User: How does a small protein grip an exposed strand edge, where backbone groups need hydrogen-bond partners and greasy patches lie among charges? The target is a DUF2470 domain-containing protein from an Acidimicrobiia bacterium, and the binder is a 90-residue minibinder.

Target: MSHGKHLDPVQHLNDDHADDLLAVARAFGGIPDATSAQAESVDSYGIDLVLATARGPAAARVGFTEPVGDADPAGLQAAFTELTHSARLALAAESNESNTP

Starting binder: MSLREIERALVRASRARDERRIRRLMRANERWYKRLARRLDLRVELEIFYNLVVDKNGNPVYRFGHPVHFFDKKTGEAVLPKEAFGSHAQ

Modelled complex:
């Protein structure tokens, strides 16, 4: 994602969206008590996260619902916005069973 | 299959709402991480989720997500190998 002074989408997410990444980790990363999350990589299909957890550092991979095209920063921004919105909705509904396939 | 190929297939299966294919692909995804752990001589714990969520138009869609914990076999300490992330070769 290329915005303002950040050409690296990973750095942009970590600098400007840390609270959103934590919500994603708690909602979809499977670790509801994670204390921090940082983006490690972003690609067409999803985001890799590094999580701080009670058992030490962990990785999480969270997918986009639609793949983002190559060299499409607006599409990546839209996918991240949808992901964070979806995460916050899921956290609000967390009293329901959301882990069953 | 590479991780990227598995994920591409998961997106297609999710759009088609092909539950059996989704489950098979999630197991392939799990096997990918287990093979990585074997290659690096680590113990791995993972749980793969897919979640029925609602898109901006109100339509149900699926989102996958999974934590992966790697541990040193001798000490039991959590480790975080770089090979687990999308910087690896396709």
């Amino acid at each position: 994602m290329s915005h303002g002074k950040h050409l690296d989408p990973v750095q942009h997410l970590n600098d400007d969206h840390a609270d959103d990444l934590l919500a994603v980790a708690r909602a979809f990363g499977g670790i509801p008590d994670a204390t921090s999350a940082q983006a490690e990589s972003v690609d067409s299909y999803g985001i890799d996260l590094v999580l701080a957890t009670a058992r030490g550092p962990a990785a999480a991979r969270v997918g986009f619902t639609e793949p983002v095209g190559d060299a499409d920063p607006a599409g990546l921004q839209a996918a991240f916005t949808e992901l964070t919105h979806s995460a916050r909705l899921a956290l609000a509904a967390e009293s329901n069973e959301s882990n069953t396939p | 299959m590479s991780l990227r190929e598995i994920e591409r297939a998961l997106v297609r299966a999710s759009r088609a709402r092909d539950e059996r294919r989704i489950r098979r692909l999630m197991r392939a995804n799990e096997r990918w991480y287990k093979r990585l752990a074997r290659r690096l001589d680590l113990r791995v714990e993972l749980e793969i989720f897919y979640n029925l969520v609602v898109d901006k138009n109100g339509n149900p869609v699926y989102r996958f997500g999974h934590p992966v914990h790697f541990f040193d076999k001798k000490t039991g300490e959590a480790v975080l190998p770089k090979e687990a992330f999308g910087s690896h070769a396709q």

Advisor: The binder pairs its second strand with the target's strand from Ala59 to Gly63, while its first strand, a helix and a loop cover the flanks. Every structure and binding outcome here is a computer prediction, not a measurement.

User: Take p.Tyr50Ile, in the binder's first strand, where the tyrosine has no lasting contact with the target. Is it worth making?

Advisor: Not for binding; no change is expected. Isoleucine finds no partner either, so this side chain probably contributes little to the interface. The starting design stays.

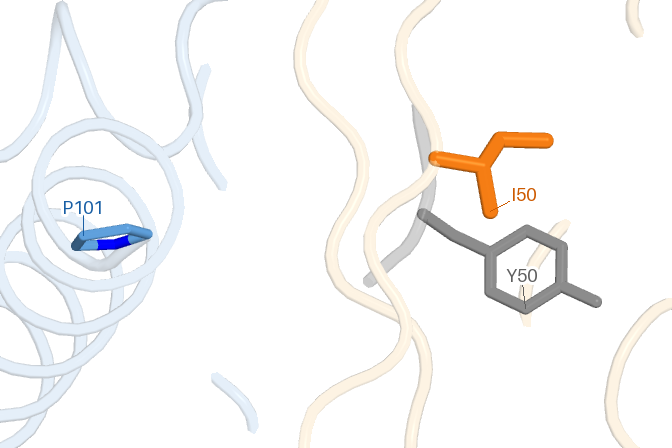
The p.Tyr50Ile site with target Pro101, showing the old side chain in gray, the new one in orange and the target in blue. Dashes in these pictures mark polar contacts in a single prediction; the text goes by what most predictions agree on, which may be fewer bonds.

User: Is binding better after p.Glu7Asp/p.His69Trp, or not? Glu7, in the binder's helix, touches target Tyr45 and pairs with Arg61, close to the like-charged Asp43. Binder His69, in the second strand, rests on target Ala58.

Advisor: Better, the prediction says, and both mutations are carried forward. Asp7 keeps the salt bridge without sitting near target Asp43. Trp69 spreads across target Ile31, Arg55 and Ala58 and hydrogen-bonds to Thr53. Broader burial and less repulsion are both plausible reasons, but their shares cannot be separated.

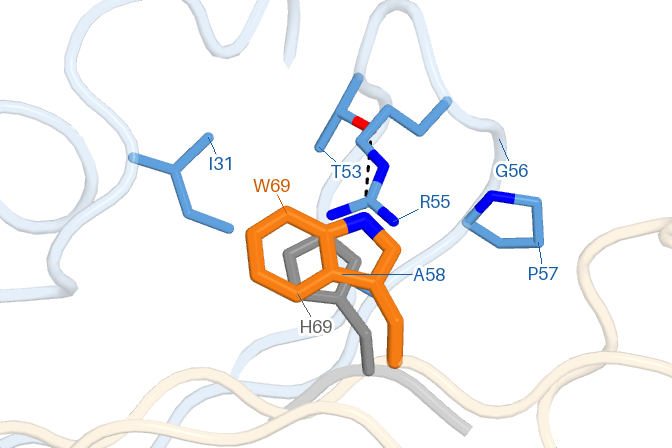
The p.His69Trp site with target Ile31, Thr53, Arg55 and Ala58.

User: Glu45, in the binder's first strand, forms a salt bridge with target Arg55. Does p.Glu45Ser weaken the interaction?

Advisor: No, the predicted interaction is essentially unaffected. Serine hydrogen-bonds to the same arginine, so a neutral polar partner seems sufficient. Glu45 stays.

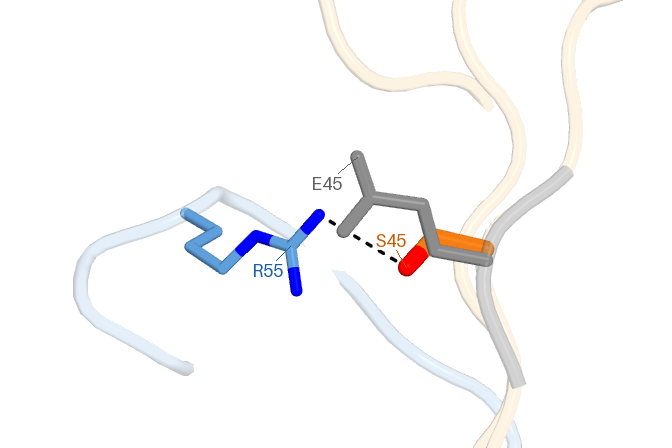
The p.Glu45Ser site with target Arg55.

User: In the binder's helix, Arg12 hydrogen-bonds to target Tyr45 and Arg15 pairs with target Glu66. How would p.Arg12Phe/p.Arg15Glu fare against the best design so far?

Advisor: Likely on par in predicted binding. Phe12 lies against target Pro67, while Glu15 faces the like charge of Glu66. A new nonpolar contact may offset the repulsion, or both positions may matter little. The arginines remain.

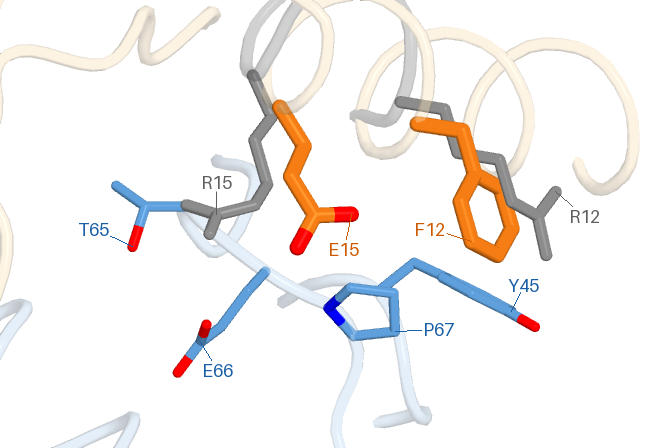
The p.Arg12Phe/p.Arg15Glu sites with target Tyr45, Glu66 and Pro67.

User: Binder Ala78 sits in a loop against target Gly56 and Pro57. Is p.Ala78Val a gain or a loss?

Advisor: A predicted loss, so alanine stays. Valine touches the same residues, but binder Phe71 loses target Arg55 and binder Leu80 loses target Ala58. The extra bulk may nudge these neighbours out of place.

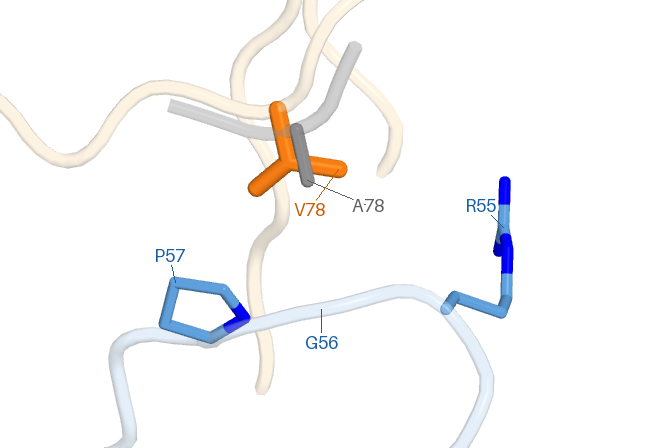
The p.Ala78Val site with target Arg55, Gly56 and Pro57.

User: Suppose p.Gly65Asp/p.Ala78Val goes in. Binder Gly65, in the second strand, only grazes target Phe28, Arg61 and Val62, and Ala78 meets target Gly56 and Pro57. Is that an upgrade?

Advisor: No, a computed downgrade, and it is dropped. Asp65 presses a charge against the target's nonpolar Phe28 and Val62, Val78 keeps only Pro57, and binder Arg63 loses its salt bridge to target Glu82. Burying a carboxylate is usually costly, but the valine already does harm alone, so the aspartate's part is uncertain.

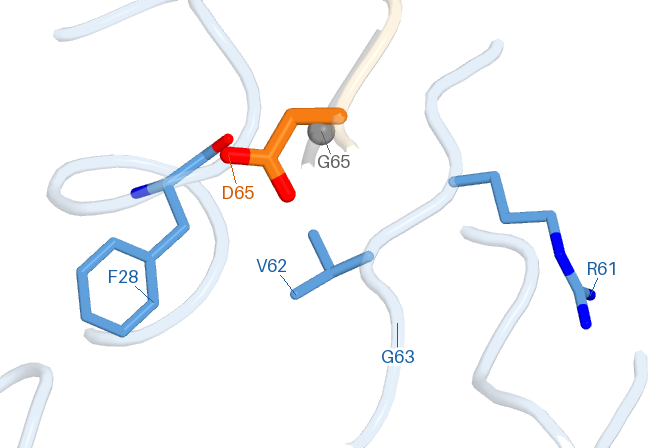
The p.Gly65Asp site with target Phe28, Arg61 and Val62.

User: Is p.Arg63Ala/p.Ala78Gln worth trying? Arg63, in the binder's second strand, lies along target Phe28, Val62 and Leu83, hydrogen-bonds to the Gly63 backbone and pairs with Glu82. Binder Ala78 still adjoins target Gly56 and Pro57.

Advisor: Probably not; binding is predicted to fall. Ala63 reaches only target Phe28, and Gln78 touches Gly56 and hydrogen-bonds to the Pro57 backbone. The backbone bonds from binder Phe64 and His66 to target Gly63 and Arg61 also vanish. The long arginine may steady the strand pairing, though either mutation could cause the drop. Neither is kept.

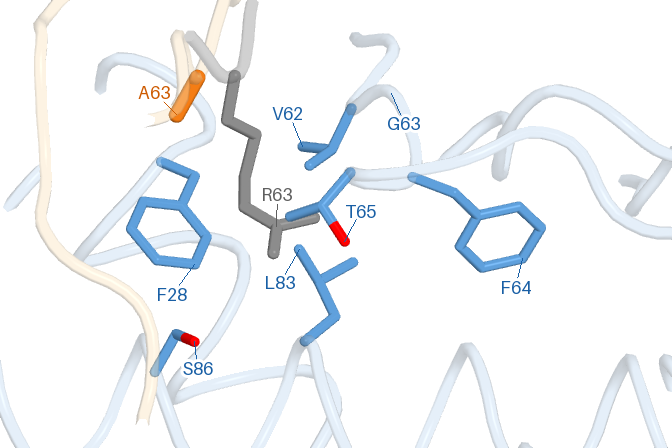
The p.Arg63Ala site with target Phe28, Val62, Gly63 and Leu83.

User: With p.Ala78Gln alone, at that contact with target Gly56 and Pro57, is binding better or not?

Advisor: It is predicted to be worse. Glutamine keeps those contacts and adds a hydrogen bond to the target's Pro57 backbone, yet binder Phe71 again leaves target Arg55. With both valine and glutamine losing ground, the likely problem is size, and Ala78 stays.

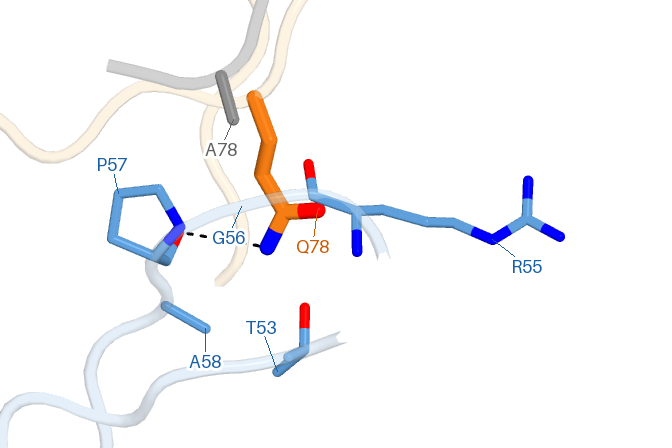
The p.Ala78Gln site with target Arg55, Gly56 and Pro57.

User: Binder Pro67, in the second strand, rests against target Gly29, Gly30 and Ile31. Does p.Pro67His weaken the interaction?

Advisor: No, the modelled interaction tightens, making this the best design so far. His67 still covers target Gly30 and Ile31 and now hydrogen-bonds to the Gly29 backbone. Binder Phe49 also reaches target Gly29, and binder Trp69 settles against target Thr53. Glycines leave their backbone accessible, which probably rewards a ring that can donate a hydrogen bond, as proline cannot.

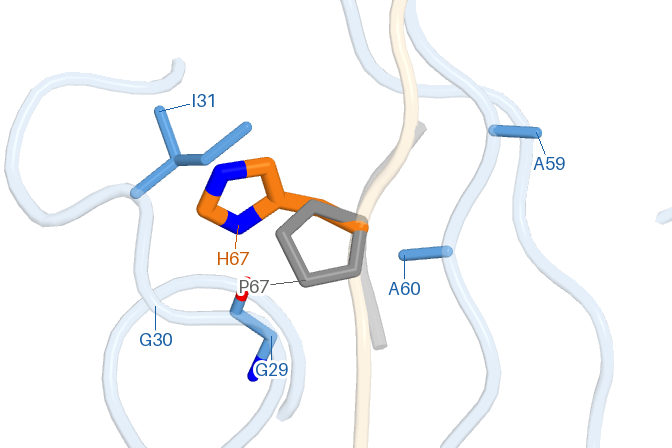
The p.Pro67His site with target Gly29, Gly30 and Ile31.

User: In the binder's loop, Leu80 covers target Val50 and Pro57 through Ala59, while Phe85 meets target Glu40, Asp48, Val50 and Ala59. How would p.Leu80Ser/p.Phe85His compare?

Advisor: Likely level in computed binding, so it is not adopted. Ser80 retains only target Pro57, and His85 only Glu40 and Val50. Meanwhile binder Arg4 gains salt bridges to target Asp43 and Asp48. These may compensate, or the loop's nonpolar contacts may be less important than they look.

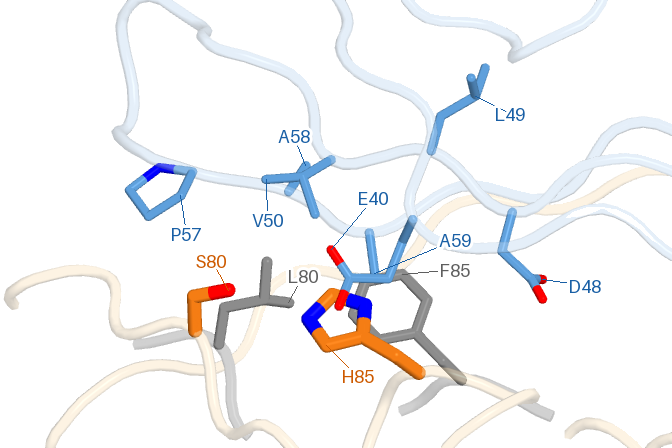
The p.Leu80Ser/p.Phe85His sites with target Glu40, Val50, Pro57 and Ala59.

User: Is p.Arg63Tyr a gain or a loss, given the arginine's contacts with target Phe28, Val62, Gly63, Glu82 and Leu83?

Advisor: Seemingly neither; the prediction is a wash. Tyrosine gives up the salt bridge and the bond to target Gly63, but lies against Phe28, Thr65 and Leu83 and hydrogen-bonds to Ser86. A large side chain with a polar tip appears to serve, charged or not. Arg63 stays.

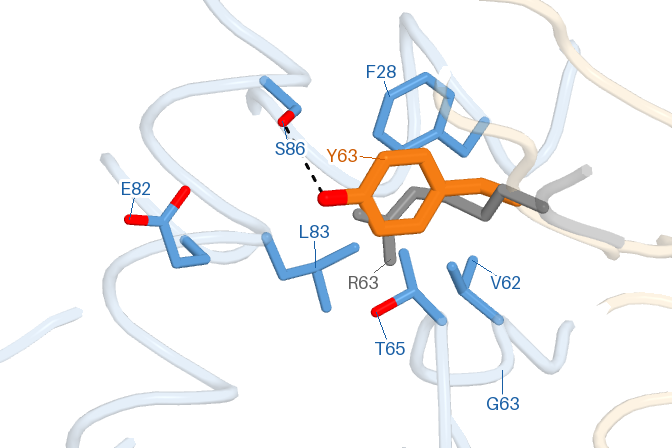
The p.Arg63Tyr site with target Phe28, Glu82, Leu83 and Ser86.

User: Ser87, near the binder's C-terminus, just brushes target Ser41 and Asp48. Would p.Ser87Pro be an upgrade?

Advisor: No, predicted binding hardly moves. Proline makes no persistent contact, and the serine probably has little to lose. It remains.

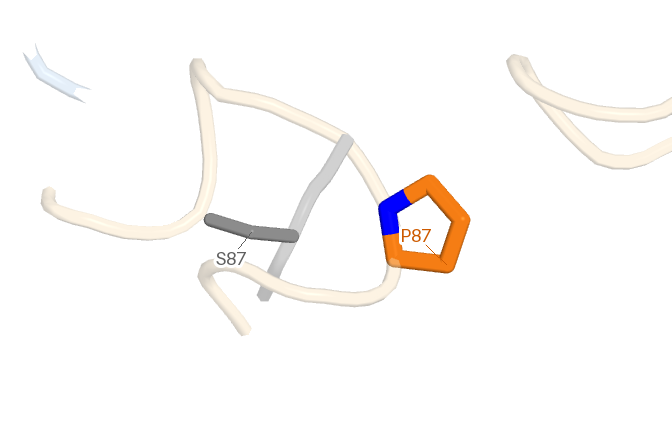
The p.Ser87Pro site, with the old binder laid onto the new pose and no target residue near enough to draw.

User: Val53, in the binder's first strand, touches target Phe28. Is p.Val53Lys worthwhile?

Advisor: Not for binding, which is expected to hold steady. Lysine loses that contact, but binder Phe49, Asn51 and Arg63 also border the target's ring, perhaps making this one dispensable. Valine stays.

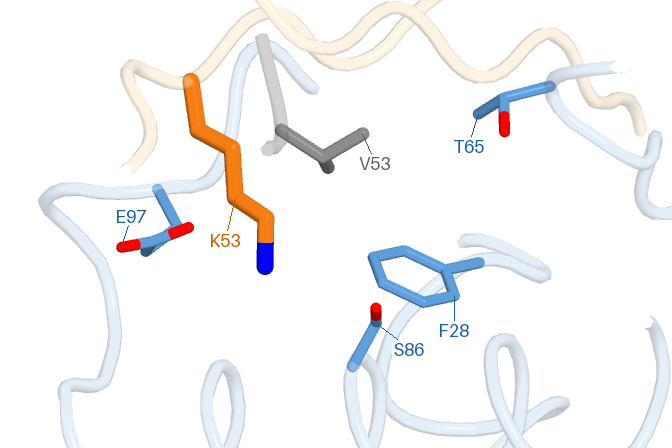
The p.Val53Lys site with target Phe28, Thr65, Ser86 and Glu97.

User: In the binder's helix, Arg8 leans on target Tyr45, and Val11 on Tyr45, Glu66 and Pro67. Is binding better after p.Arg8Tyr/p.Val11Met?

Advisor: Not better; it is predicted to be unchanged. Tyr8 keeps target Tyr45, and Met11 holds valine's contacts while extending to target Phe64. This patch seems to accept larger side chains without rewarding them, and neither is kept.

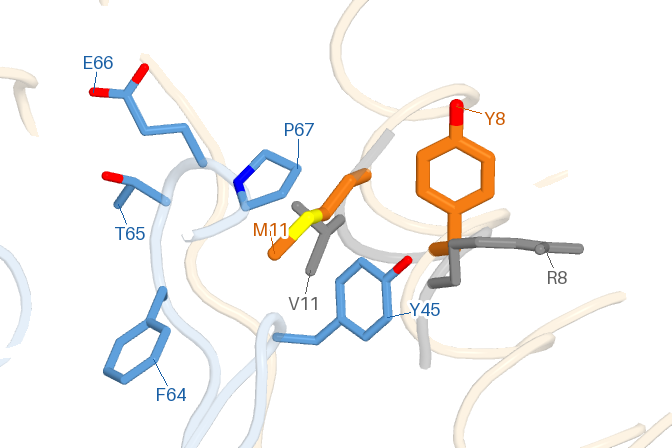
The p.Arg8Tyr/p.Val11Met sites with target Tyr45, Phe64, Glu66 and Pro67.

User: Asn51, in the binder's first strand, also meets target Phe28. Does p.Asn51Lys weaken the interaction?

Advisor: No, the modelled strength is about the same. Lysine keeps target Phe28, hydrogen-bonds to the Ala27 backbone and pairs with Glu94. Exposed polar bonds compete with water, which may be why they add so little. Asn51 stays.

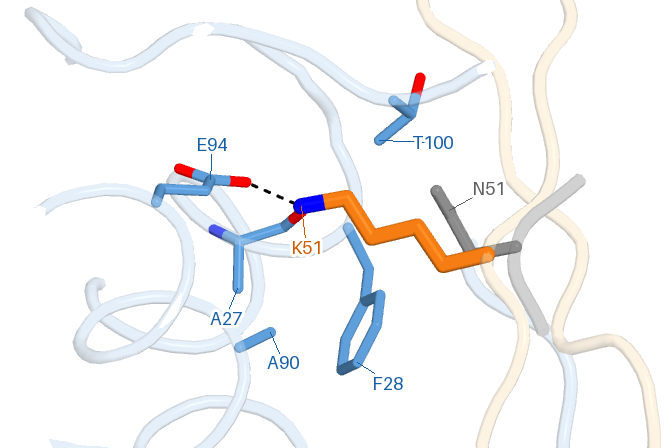
The p.Asn51Lys site with target Ala27, Phe28 and Glu94.

User: Binder His66, in the second strand, pairs backbone to backbone with target Arg61 and also lies against it. How would p.His66Tyr fare?

Advisor: Likely better in predicted binding, and it becomes the best design so far. Tyrosine makes the same contacts, so they alone do not explain the gain. Its larger ring may suit the arginine better, and tyrosine generally favors strands. Elsewhere, binder Trp69 gains a hydrogen bond to the target's Gly56 backbone, binder Arg12 bonds to target Tyr45, and binder Phe85 reaches target Leu49.

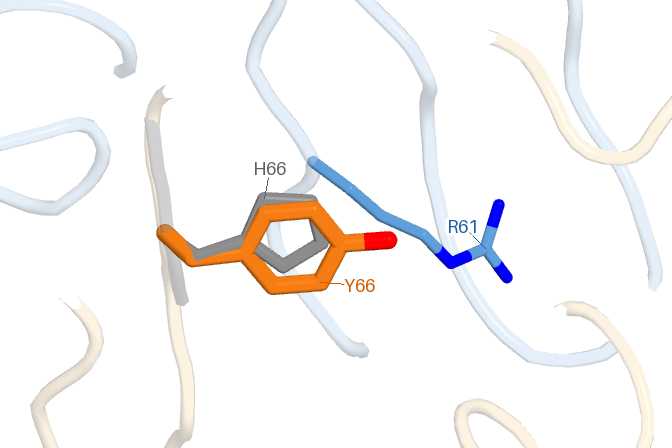
The p.His66Tyr site with target Arg61.

User: Binder Trp69 now covers target Ile31, Thr53, Arg55 and Ala58, with hydrogen bonds to Thr53 and the Gly56 backbone. Is p.Trp69Phe a gain or a loss?

Advisor: Neither, by the prediction. Phenylalanine covers the same residues without the hydrogen bonds, suggesting that the broad nonpolar face matters more than the indole nitrogen. Tryptophan stays.

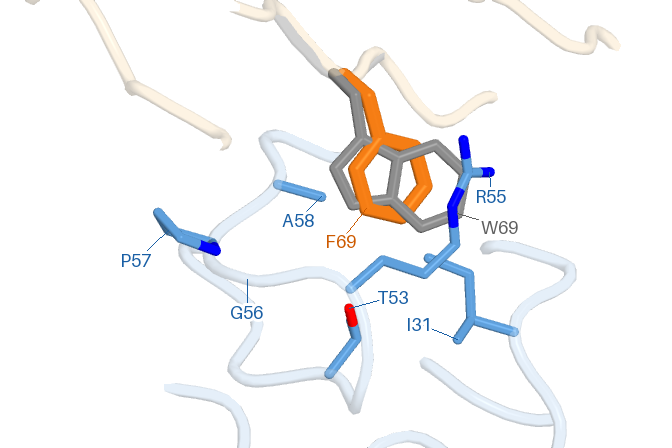
The p.Trp69Phe site with target Ile31, Thr53, Arg55 and Ala58.

User: Binder Phe85 spans target Glu40, Asp48, Leu49, Val50 and Ala59. Suppose p.Phe85Arg replaces it. Is that an upgrade?

Advisor: No, more of a tie in computed binding. Arginine touches only target Glu40 and Val50 but forms a salt bridge with the glutamate, possibly an even trade. Phenylalanine stays.

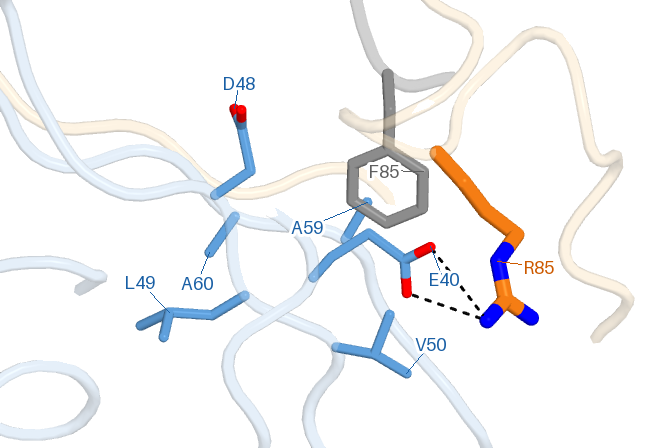
The p.Phe85Arg site with target Glu40, Asp48 and Val50.

User: What about p.Phe85Leu, where the ring covers that same target patch from Glu40 to Ala59? Is it worth it?

Advisor: Not for binding; no shift is predicted. Leucine touches only target Glu40, to which binder Gly86 and Ser87 now hydrogen-bond. Since arginine and leucine both match phenylalanine, this end of the binder seems adaptable. The mutation is not kept.

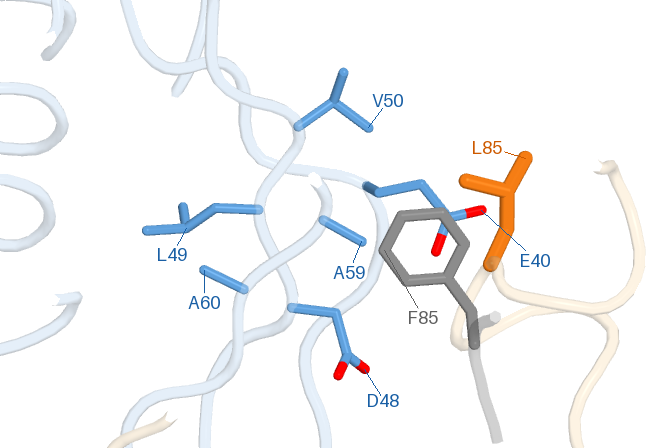
The p.Phe85Leu site with target Glu40, Val50 and Ala59.

User: Which design is best overall, and what does this target want?

Advisor: The best carries p.Glu7Asp/p.His66Tyr/p.Pro67His/p.His69Trp. It is predicted to bind far better than the starting design, with a confidently modelled interface.

Best design: MSLREIDRALVRASRARDERRIRRLMRANERWYKRLARRLDLRVELEIFYNLVVDKNGNPVYRFGYHVWFFDKKTGEAVLPKEAFGSHAQ

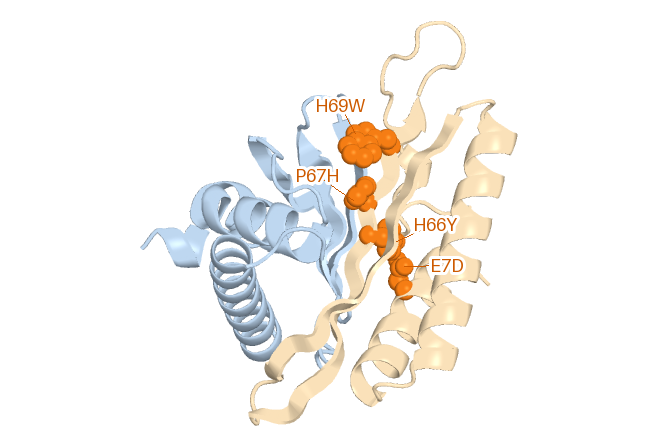
The whole final complex, with the target in pale blue, the binder in pale orange and the side chains that differ from the start as orange spheres.

The predictions favor building on the binder's second strand, where Phe64, Tyr66 and Val68 pair with the backbone of target Gly63, Arg61 and Ala59. Along it, they favor tyrosine at 66 beside target Arg61, histidine at 67 to bond with the target's Gly29 backbone, and a broad aromatic at 69 over target Ile31, Arg55 and Ala58. At binder position 63, arginine and tyrosine both serve to cover target Phe28 and Leu83. Binder Asp7 pairs with target Arg61, though its own benefit is not isolated.

They also favor keeping binder position 78 small, avoiding valine or glutamine against target Gly56 and Pro57. Aspartate at binder 65 and alanine at 63 warrant caution, but appear only alongside a harmful change at 78. The other positions tried in the binder's helix, first strand and C-terminal loop tolerate change, and new salt bridges there bring no predicted gain.